# Mutating a minibinder against a bacterial DUF1016 N-terminal domain-containing protein

Target sequence: MKQLNKKYNDEDNMLVNDLRSIVSKARSKAFAAVNYSLVERNWRIGQRIVEEEQNGASRAEYGKHVIEVASAALTEEFGKGFSETNIRTFRKFFLIFNDLEIQQTLSAESNLPKHQTLSDESSLLPQKGQTQSAQSELRLLPWSHYERLIRVEDKKAREWYAKEAFEQGWSFRTLNRNINILYYERLLISWSI

Starting binder sequence: MFTEMGTLIDYYEGMIEDLKDPEVREQAKDLYKSLLSEFIENGGDSKEILEKAIEFYEIVKEEIDEEDIKFIEEKLKELQ

In silico complex, binder last:
């Protein structure tokens, strides 16, 4: 307990701690909601870029044009965050994570009523140090985690890091450092010996 | 901008418990809470948010390793 205990009796301290918890949970929930929306936005941008490239007959020059137009238009209207490099990242994100997990999560959200009252476990995003419910298989990481994960070239390693990051509630820092030290790859060596 | 600042805020949160000096750790916690509050309530692109992010770095700089320093400095450069 912090210096707050010296200023208040036990009943006042319990009240203040409860109020702090309410505010802290609301902040975490708001931050998680932003991260979820960024994941959906970037996945759908990537999806639309790939669809346009396919309509333009797989020519590399047309693909470059699509990226240039998207970057210029989105930057003009919405500002920073839509560089050509970022658009290519969203494209790569869609191509790599075009599996059931992302699609199922996005489908489930569009089918759910928006006014559902949610409990403390309403977040689909992992939280640090939390164990995930076995009943919820629709799981998303924050955008920063996916941005890091798409740079892991080995598919098995990437899938392992994604699974562990979600299950263990790894912060981006923890994920980034574990990838950098080749944590999964070291486990494989230990496992095979 | 908003994405990059959010990434840095998440990175800061993940390092706090690794700080060894209790006074630095407590200062970092307080500044993190202020930074997160400002980020959520003011839309993520204010000059005040960047100033707080820089202040956080200055508080922890002497206690973190070179991997942390490299990451944070690259993110701060992108945000300026």
């Amino acid at each position: 307990m912090k210096q707050l205990n010296k200023k208040y009796n036990d009943e006042d301290n319990m009240l203040v701690n409860d109020l702090r918890s309410i505010v802290s949970k609301a902040r975490s929930k708001a931050f998680a909601a932003v991260n979820y929306s960024l994941v959906e936005r970037n996945w759908r941008i990537g999806q639309r870029i790939v669809e346009e490239e396919q309509n333009g007959a797989s020519r590399a020059e047309y693909g470059k044009h699509v990226i240039e137009v998207a970057s210029a238009a989105l930057t003009e209207e919405f500002g920073k965050g839509f560089s050509e490099t970022n658009i290519r990242t969203f494209r790569k994100f869609f191509l790599i994570f075009n599996d059931l997990e992302i699609q199922q999560t996005l489908s489930a959200e569009s089918n759910l009523p928006k006014h559902q009252t949610l409990s403390d476990e309403s977040s689909l995003l992992p939280q640090k140090g939390q164990t995930q419910s076995a009943q919820s298989e629709l799981r998303l990481l924050p955008w920063s985690h996916y941005e890091r994960l798409i740079r892991v070239e080995d598919k098995k390693a990437r899938e392992w890091y994604a699974k562990e990051a979600f299950e263990q509630g790894w912060s981006f820092r923890t994920l980034n450092r574990n990838i950098n030290i080749l944590y999964y790859e070291r486990l494989l060596i230990s496992w095979s010996i | 901008m908003f994405t990059e600042m959010g990434t840095l805020i998440d990175y800061y949160e993940g390092m706090i418990e690794d700080l060894k000096d209790p006074e630095v750790r407590e200062q970092a916690k307080d500044l993190y809470k202020s930074l997160l509050s400002e980020f959520i309530e003011n839309g993520g692109d204010s000059k005040e948010i960047l100033e707080k992010a820089i202040e956080f770095y200055e508080i922890v700089k002497e206690e973190i390793d070179e991997e942390d320093i490299k990451f944070i400095e690259e993110k701060l450069k992108e945000l300026q």

All structures and binding outcomes here are predicted by computation, not measured.

## Tyrosine 11 to glutamate, isoleucine 40 to glutamine

The starting binder is the first template. Its Tyr11, in helix 1, rests against target Phe172 and Arg173, and its Ile40, in helix 2, against target Ala30 and Phe31. With both mutations, predicted affinity decreases sharply. The candidate has no reliable docked position, probably because polar groups replace hydrophobic ones at both target phenylalanines.

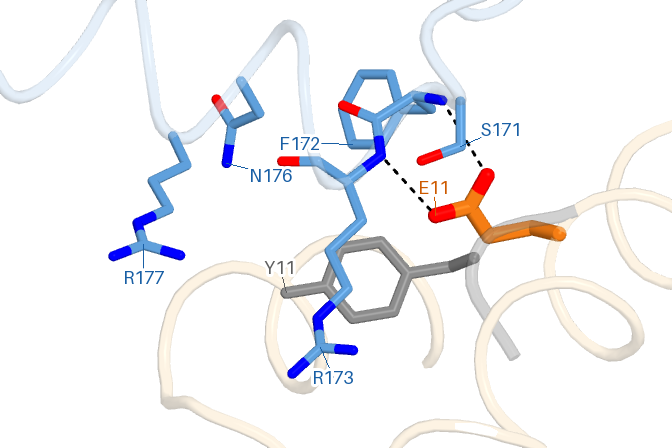
Tyrosine 11 to glutamate near target Phe172 and Arg173, with the old side chain gray, the new one orange and target residues blue. The close-ups each come from a single predicted structure, whose polar contacts are dashed; the text goes by what most predictions agree on, which may be fewer bonds.

## Aspartate 10 to asparagine

Binder Asp10, in helix 1, hydrogen-bonds to the backbone of target Phe172. The mutation is predicted to be highly advantageous, and this candidate becomes the template. Asn10 instead touches target Phe31 and hydrogen-bonds to Ser144, while binder Phe39 gains contact with target Val34. An uncharged amide that both donates and accepts hydrogen bonds likely suits this partly nonpolar site.

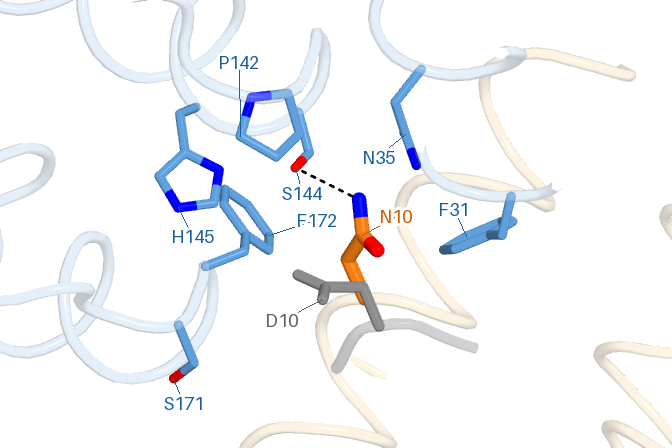
Aspartate 10 to asparagine among target Phe31, Asn35, Ser144 and Phe172.

## Methionine 15 to isoleucine, aspartate 68 to serine

Binder Met15 lies against target Arg173, and Asp68, in helix 4, forms salt bridges with Arg173 and Arg177. The candidate underperforms in silico, so the template stays. Ile15 and Ser68 both reach Arg173, but binder Asp65 and Glu67 also lose their bridges to Arg177. A new bridge there from binder Asp18 apparently cannot make up for the disrupted acidic cluster.

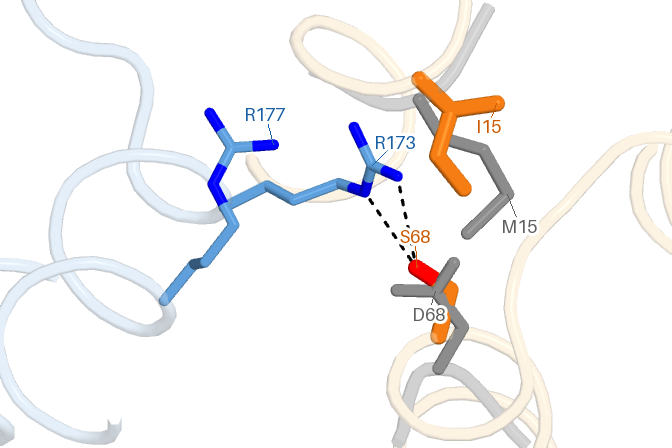
Aspartate 68 to serine and methionine 15 to isoleucine beside target Arg173 and Arg177.

## Glutamate 67 to aspartate

Binder Glu67, in helix 4, lies along target Arg177, forms a salt bridge with it and hydrogen-bonds to Asn180. Predicted affinity decreases, and the mutation is dropped. Asp67 only grazes Arg177, though helix 2 gains contacts with target Arg27. The charge is unchanged, so the shorter reach is the likely cost.

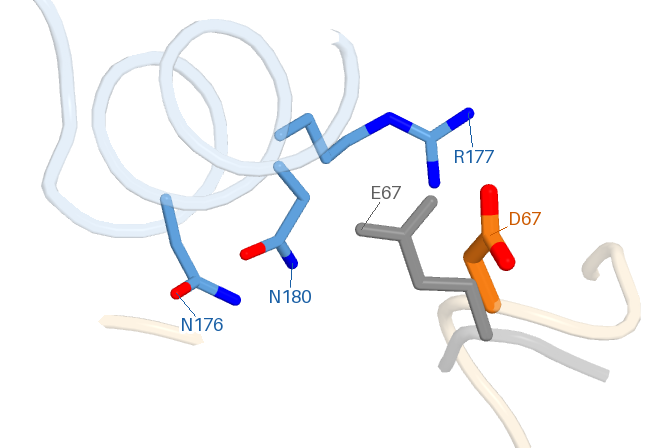
Glutamate 67 to aspartate near target Arg177 and Asn180.

## Glycine 14 to glutamate, serine 37 to leucine

Binder Gly14 just brushes target Ser171 and Arg173, as Ser37 does target Arg27. By the model, this candidate is much less likely to bind and is set aside. Glu14 engages target Ser171 through Arg173, and Leu37 meets Arg27. However, binder Asn10 loses its bond to Ser144, and Thr7 its contact with Phe172. The added bulk may push helix 1 out of place.

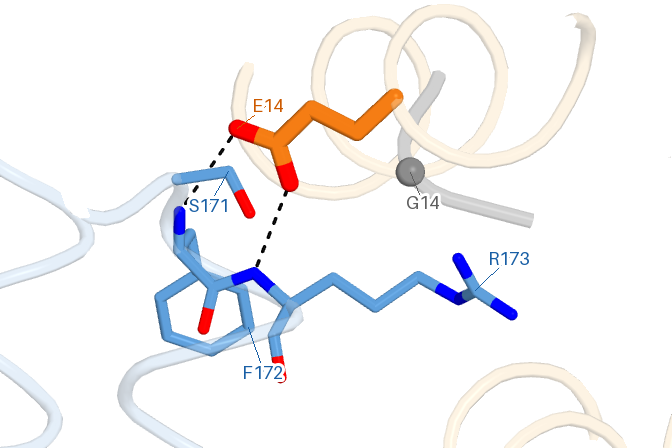
Glycine 14 to glutamate beside target Ser171, Phe172 and Arg173.

## Tyrosine 11 to tryptophan

Binder Tyr11 sits against target Phe172 and Arg173. The mutation is predicted to be severely damaging, and tyrosine stays. Trp11 keeps both neighbors and adds target Asn176, so the contacts do not explain the drop. The site may require tyrosine's particular size and shape.

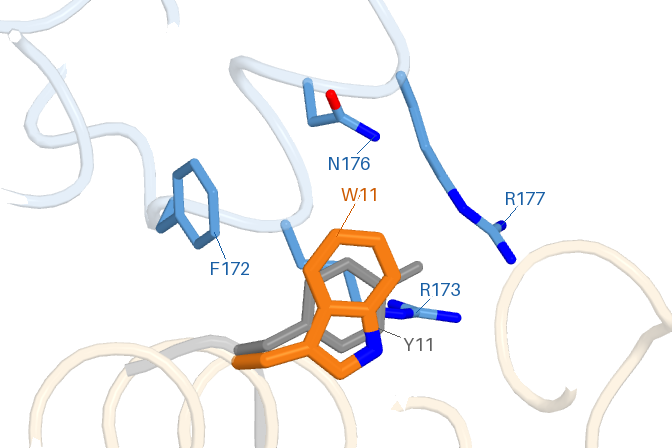
Tyrosine 11 to tryptophan near target Phe172, Arg173 and Asn176.

## Asparagine 10 to serine, aspartate 68 to tryptophan

Binder Asn10 contacts target Phe31 and Ser144, while Asp68 pairs with target Arg173 and Arg177. The candidate falls far below the template in silico and is discarded. The model cannot place it with confidence. Losing the amide could contribute, as could putting a bulky, uncharged ring beside the arginines.

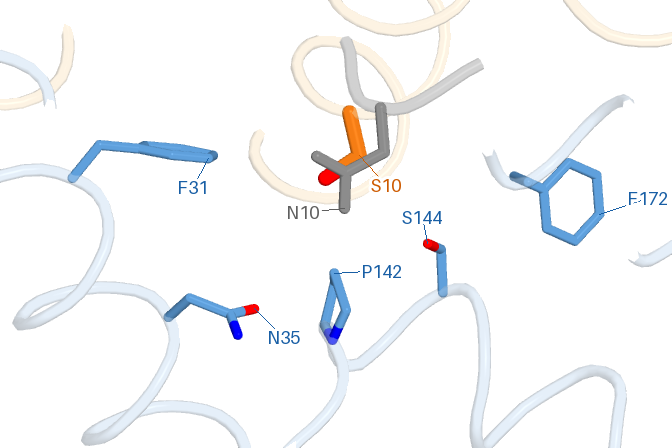
Asparagine 10 to serine near target Phe31, Asn35 and Ser144.

## Phenylalanine 2 to tyrosine, glycine 14 to glutamine

Binder Phe2, in the N-terminal loop, touches target Val34 and Leu38, and Gly14 skims target Ser171 and Arg173. Predicted affinity decreases steeply, leaving the template in place. No dependable complex emerges. Position 14 may have little room for a side chain, although the new hydroxyl at position 2 could also be responsible.

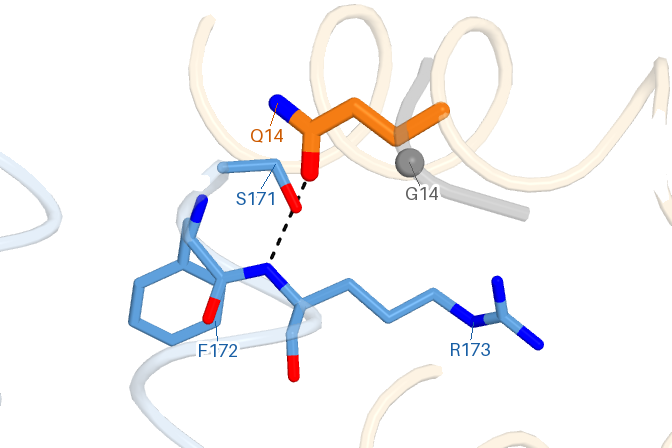
Glycine 14 to glutamine beside target Ser171, Phe172 and Arg173.

## Leucine 36 to alanine, phenylalanine 39 to tyrosine

In binder helix 2, Leu36 touches target Phe31, and Phe39 covers Phe31 and Val34. The candidate outperforms the template in silico and replaces it. Ala36 and Tyr39 keep those contacts. Nearby, binder Met1 and Phe2 trade places, Met1 moving to target Val34 and Phe2 to Lys80, and binder Glu4 hydrogen-bonds to target Asn86. The pair may let the binder seat better, but their contributions cannot be separated.

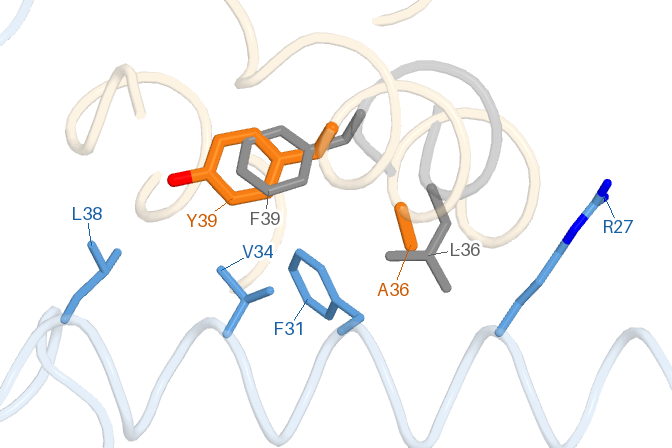
Phenylalanine 39 to tyrosine and leucine 36 to alanine near target Phe31 and Val34.

## Asparagine 10 to serine, tyrosine 39 to phenylalanine

Binder Asn10 now hydrogen-bonds to target Asn35 and Ser144, and Tyr39 lies over target Phe31 and Val34. The model rates this candidate less likely to bind, so neither mutation is kept. Ser10 holds only Asn35, and Phe39 only Phe31. Binder Glu4 loses target Asn86 and sits near the like-charged Glu147. Serine seems too short to span both partners, though the reversion at 39 may matter too.

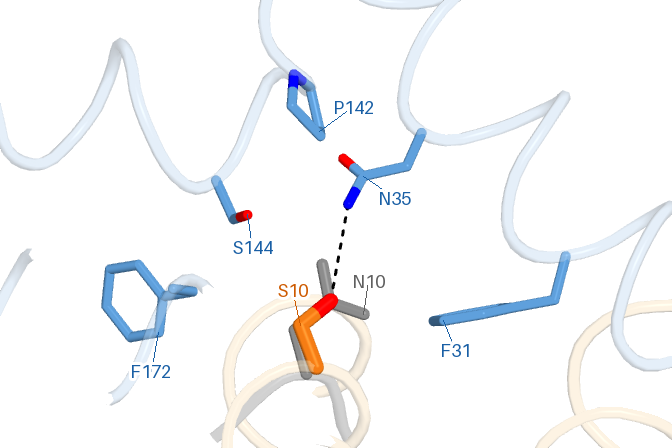
Asparagine 10 to serine near target Asn35 and Ser144.

## Asparagine 10 to threonine, glutamate 13 to glutamine

Binder Asn10 links target Asn35 and Ser144, while Glu13 makes only glancing contact with target Ser171. Together the mutations are predicted to be very damaging and are not retained. The candidate's placement is uncertain. A short, branched threonine probably cannot reproduce the amide's bonds, but the charge lost at 13 is not tested separately.

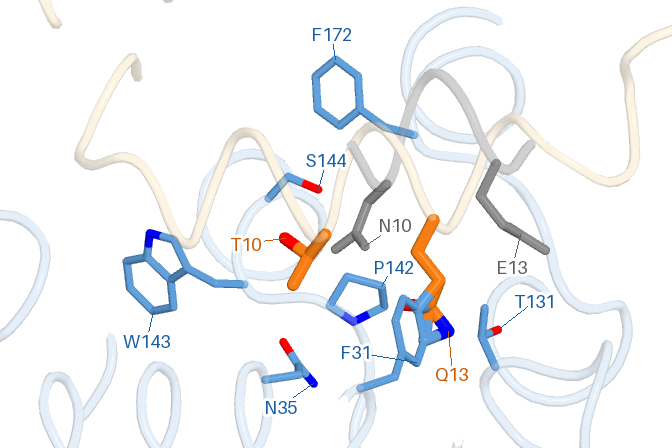
Asparagine 10 to threonine and glutamate 13 to glutamine, with target Phe31, Asn35 and Ser144.

## Phenylalanine 2 to glutamine, aspartate 45 to tryptophan

Binder loop residues Phe2 and Asp45 both touch target Lys80, Asp45 through a salt bridge. Predicted affinity decreases greatly, and the template stands. The model finds no convincing arrangement, perhaps because the lysine loses both an aromatic neighbor and its countercharge.

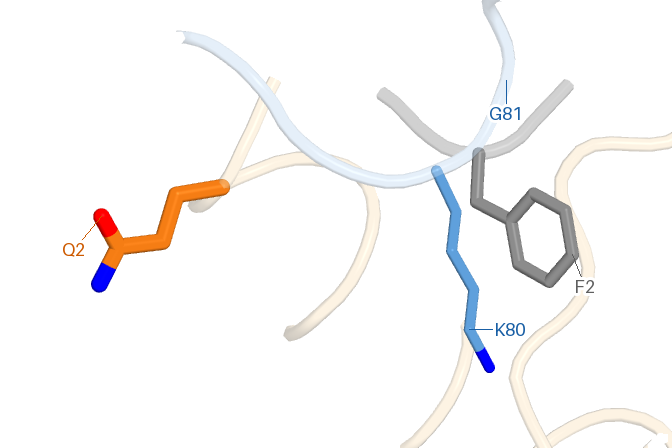
Phenylalanine 2 to glutamine near target Lys80 and Gly81, with the candidate laid onto the template's pose.

## Glutamate 13 to tyrosine, isoleucine 40 to leucine

Binder Glu13 hardly reaches target Ser171, whereas Ile40 fits against target Ala30 and Phe31. This candidate underperforms badly in silico and is rejected. It yields no trustworthy complex to inspect. Leucine is still hydrophobic, so its different branching or the large ring at 13 may be the cause.

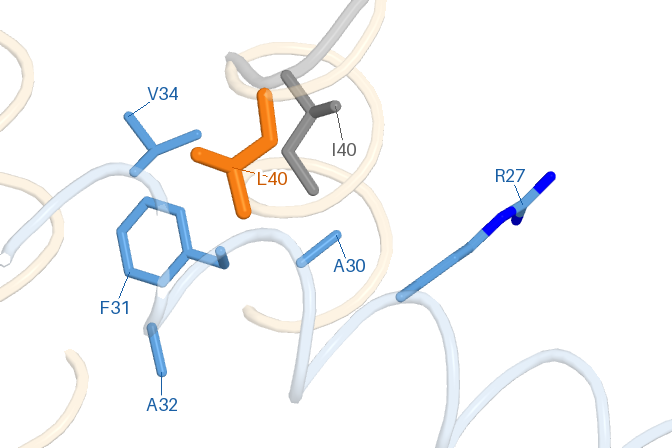
Isoleucine 40 to leucine near target Ala30 and Phe31, with the candidate laid onto the template's pose.

## Isoleucine 9 to leucine, glutamate 67 to serine

Binder Ile9, in helix 1, touches target Phe31, and Glu67 holds target Arg177 and Asn180. The candidate is far less likely to bind, by the model, and the template is unchanged. Leu9 still meets Phe31, but Ser67 keeps only a hydrogen bond to Arg177, and binder Phe2 and Asp45 lose their packing against target Lys80. As with aspartate, a shorter residue at 67 plausibly hurts, though Leu9 may share the cost.

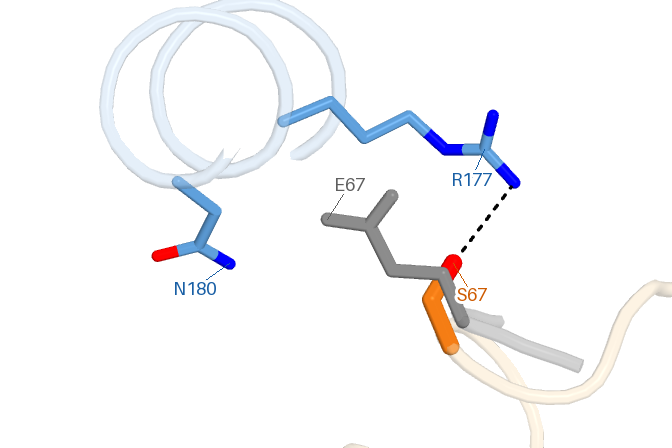
Glutamate 67 to serine near target Arg177 and Asn180.

## Glycine 6 to asparagine, threonine 7 to isoleucine

In binder helix 1, Gly6 has no consistent partner, and Thr7 touches target Ser144 and Phe172. Predicted affinity increases, and both mutations enter the template. Asn6 hydrogen-bonds to target Asn35 and rests against Leu38. Ile7 keeps threonine's neighbors and also reaches target Glu147. The gain may come from filling unused space, from a more hydrophobic surface against Phe172, or from both.

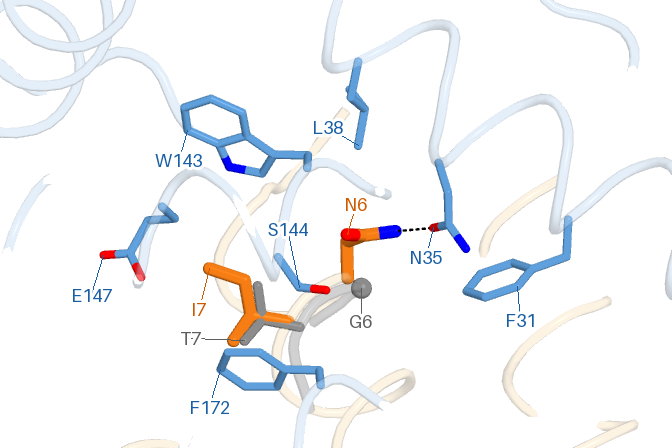
Threonine 7 to isoleucine and glycine 6 to asparagine among target Asn35, Leu38, Ser144, Glu147 and Phe172.

## Glycine 14 to phenylalanine, phenylalanine 71 to glutamate

Binder Gly14 sits at the edge of contact with target Ser171 and Arg173, and Phe71, in helix 4, leans on target Phe172. The pair is predicted to be strongly damaging and is not carried forward. No well-defined complex forms in the model. Crowding at 14 and a charge replacing an aromatic contact at 71 are both plausible causes.

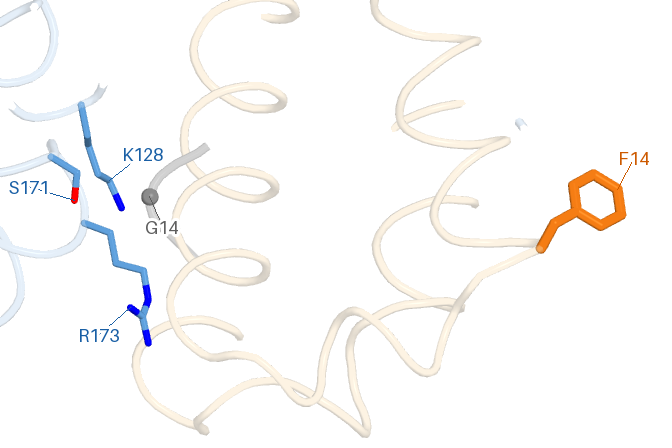
Glycine 14 to phenylalanine near target Ser171 and Arg173, with the candidate laid onto the template's pose.

## The resulting binder

The best design carries glycine 6 to asparagine, threonine 7 to isoleucine, aspartate 10 to asparagine, leucine 36 to alanine and phenylalanine 39 to tyrosine. It far outperforms the starting binder in silico, with a confidently predicted interface.

Final sequence: MFTEMNILINYYEGMIEDLKDPEVREQAKDLYKSLASEYIENGGDSKEILEKAIEFYEIVKEEIDEEDIKFIEEKLKELQ

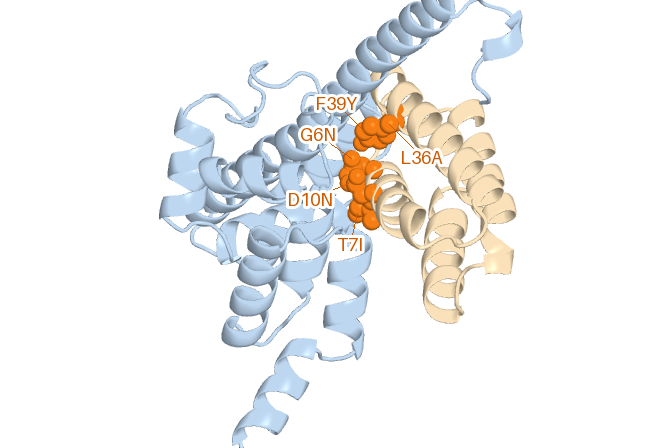
The whole final complex, with the target pale blue, the binder pale orange and side chains that differ from the start as orange spheres.

## What this target wants

The predictions favor nonpolar cover for the target's exposed phenylalanines. Binder Ile9, Ala36, Tyr39 and Ile40 surround Phe31, while Ile7, Tyr11 and Phe71 meet Phe172. Between these patches, they favor amides: binder Asn10, the clearest single gain, bonds to target Asn35 and Ser144, and Asn6 also bonds to Asn35.

The target's basic residues are best met by acids in these models. Binder Asp18, Asp65, Glu67 and Asp68 pair with Arg173 and Arg177, with glutamate's length needed at 67, and Asp45 pairs with Lys80.

The predictions argue against tryptophan at binder position 11 and a shorter residue at 67. Less certainly, since these mutations come in pairs, they also disfavor replacing Gly14, putting serine or threonine at 10, removing the acids at 45 or 68, and making the hydrophobic contacts polar.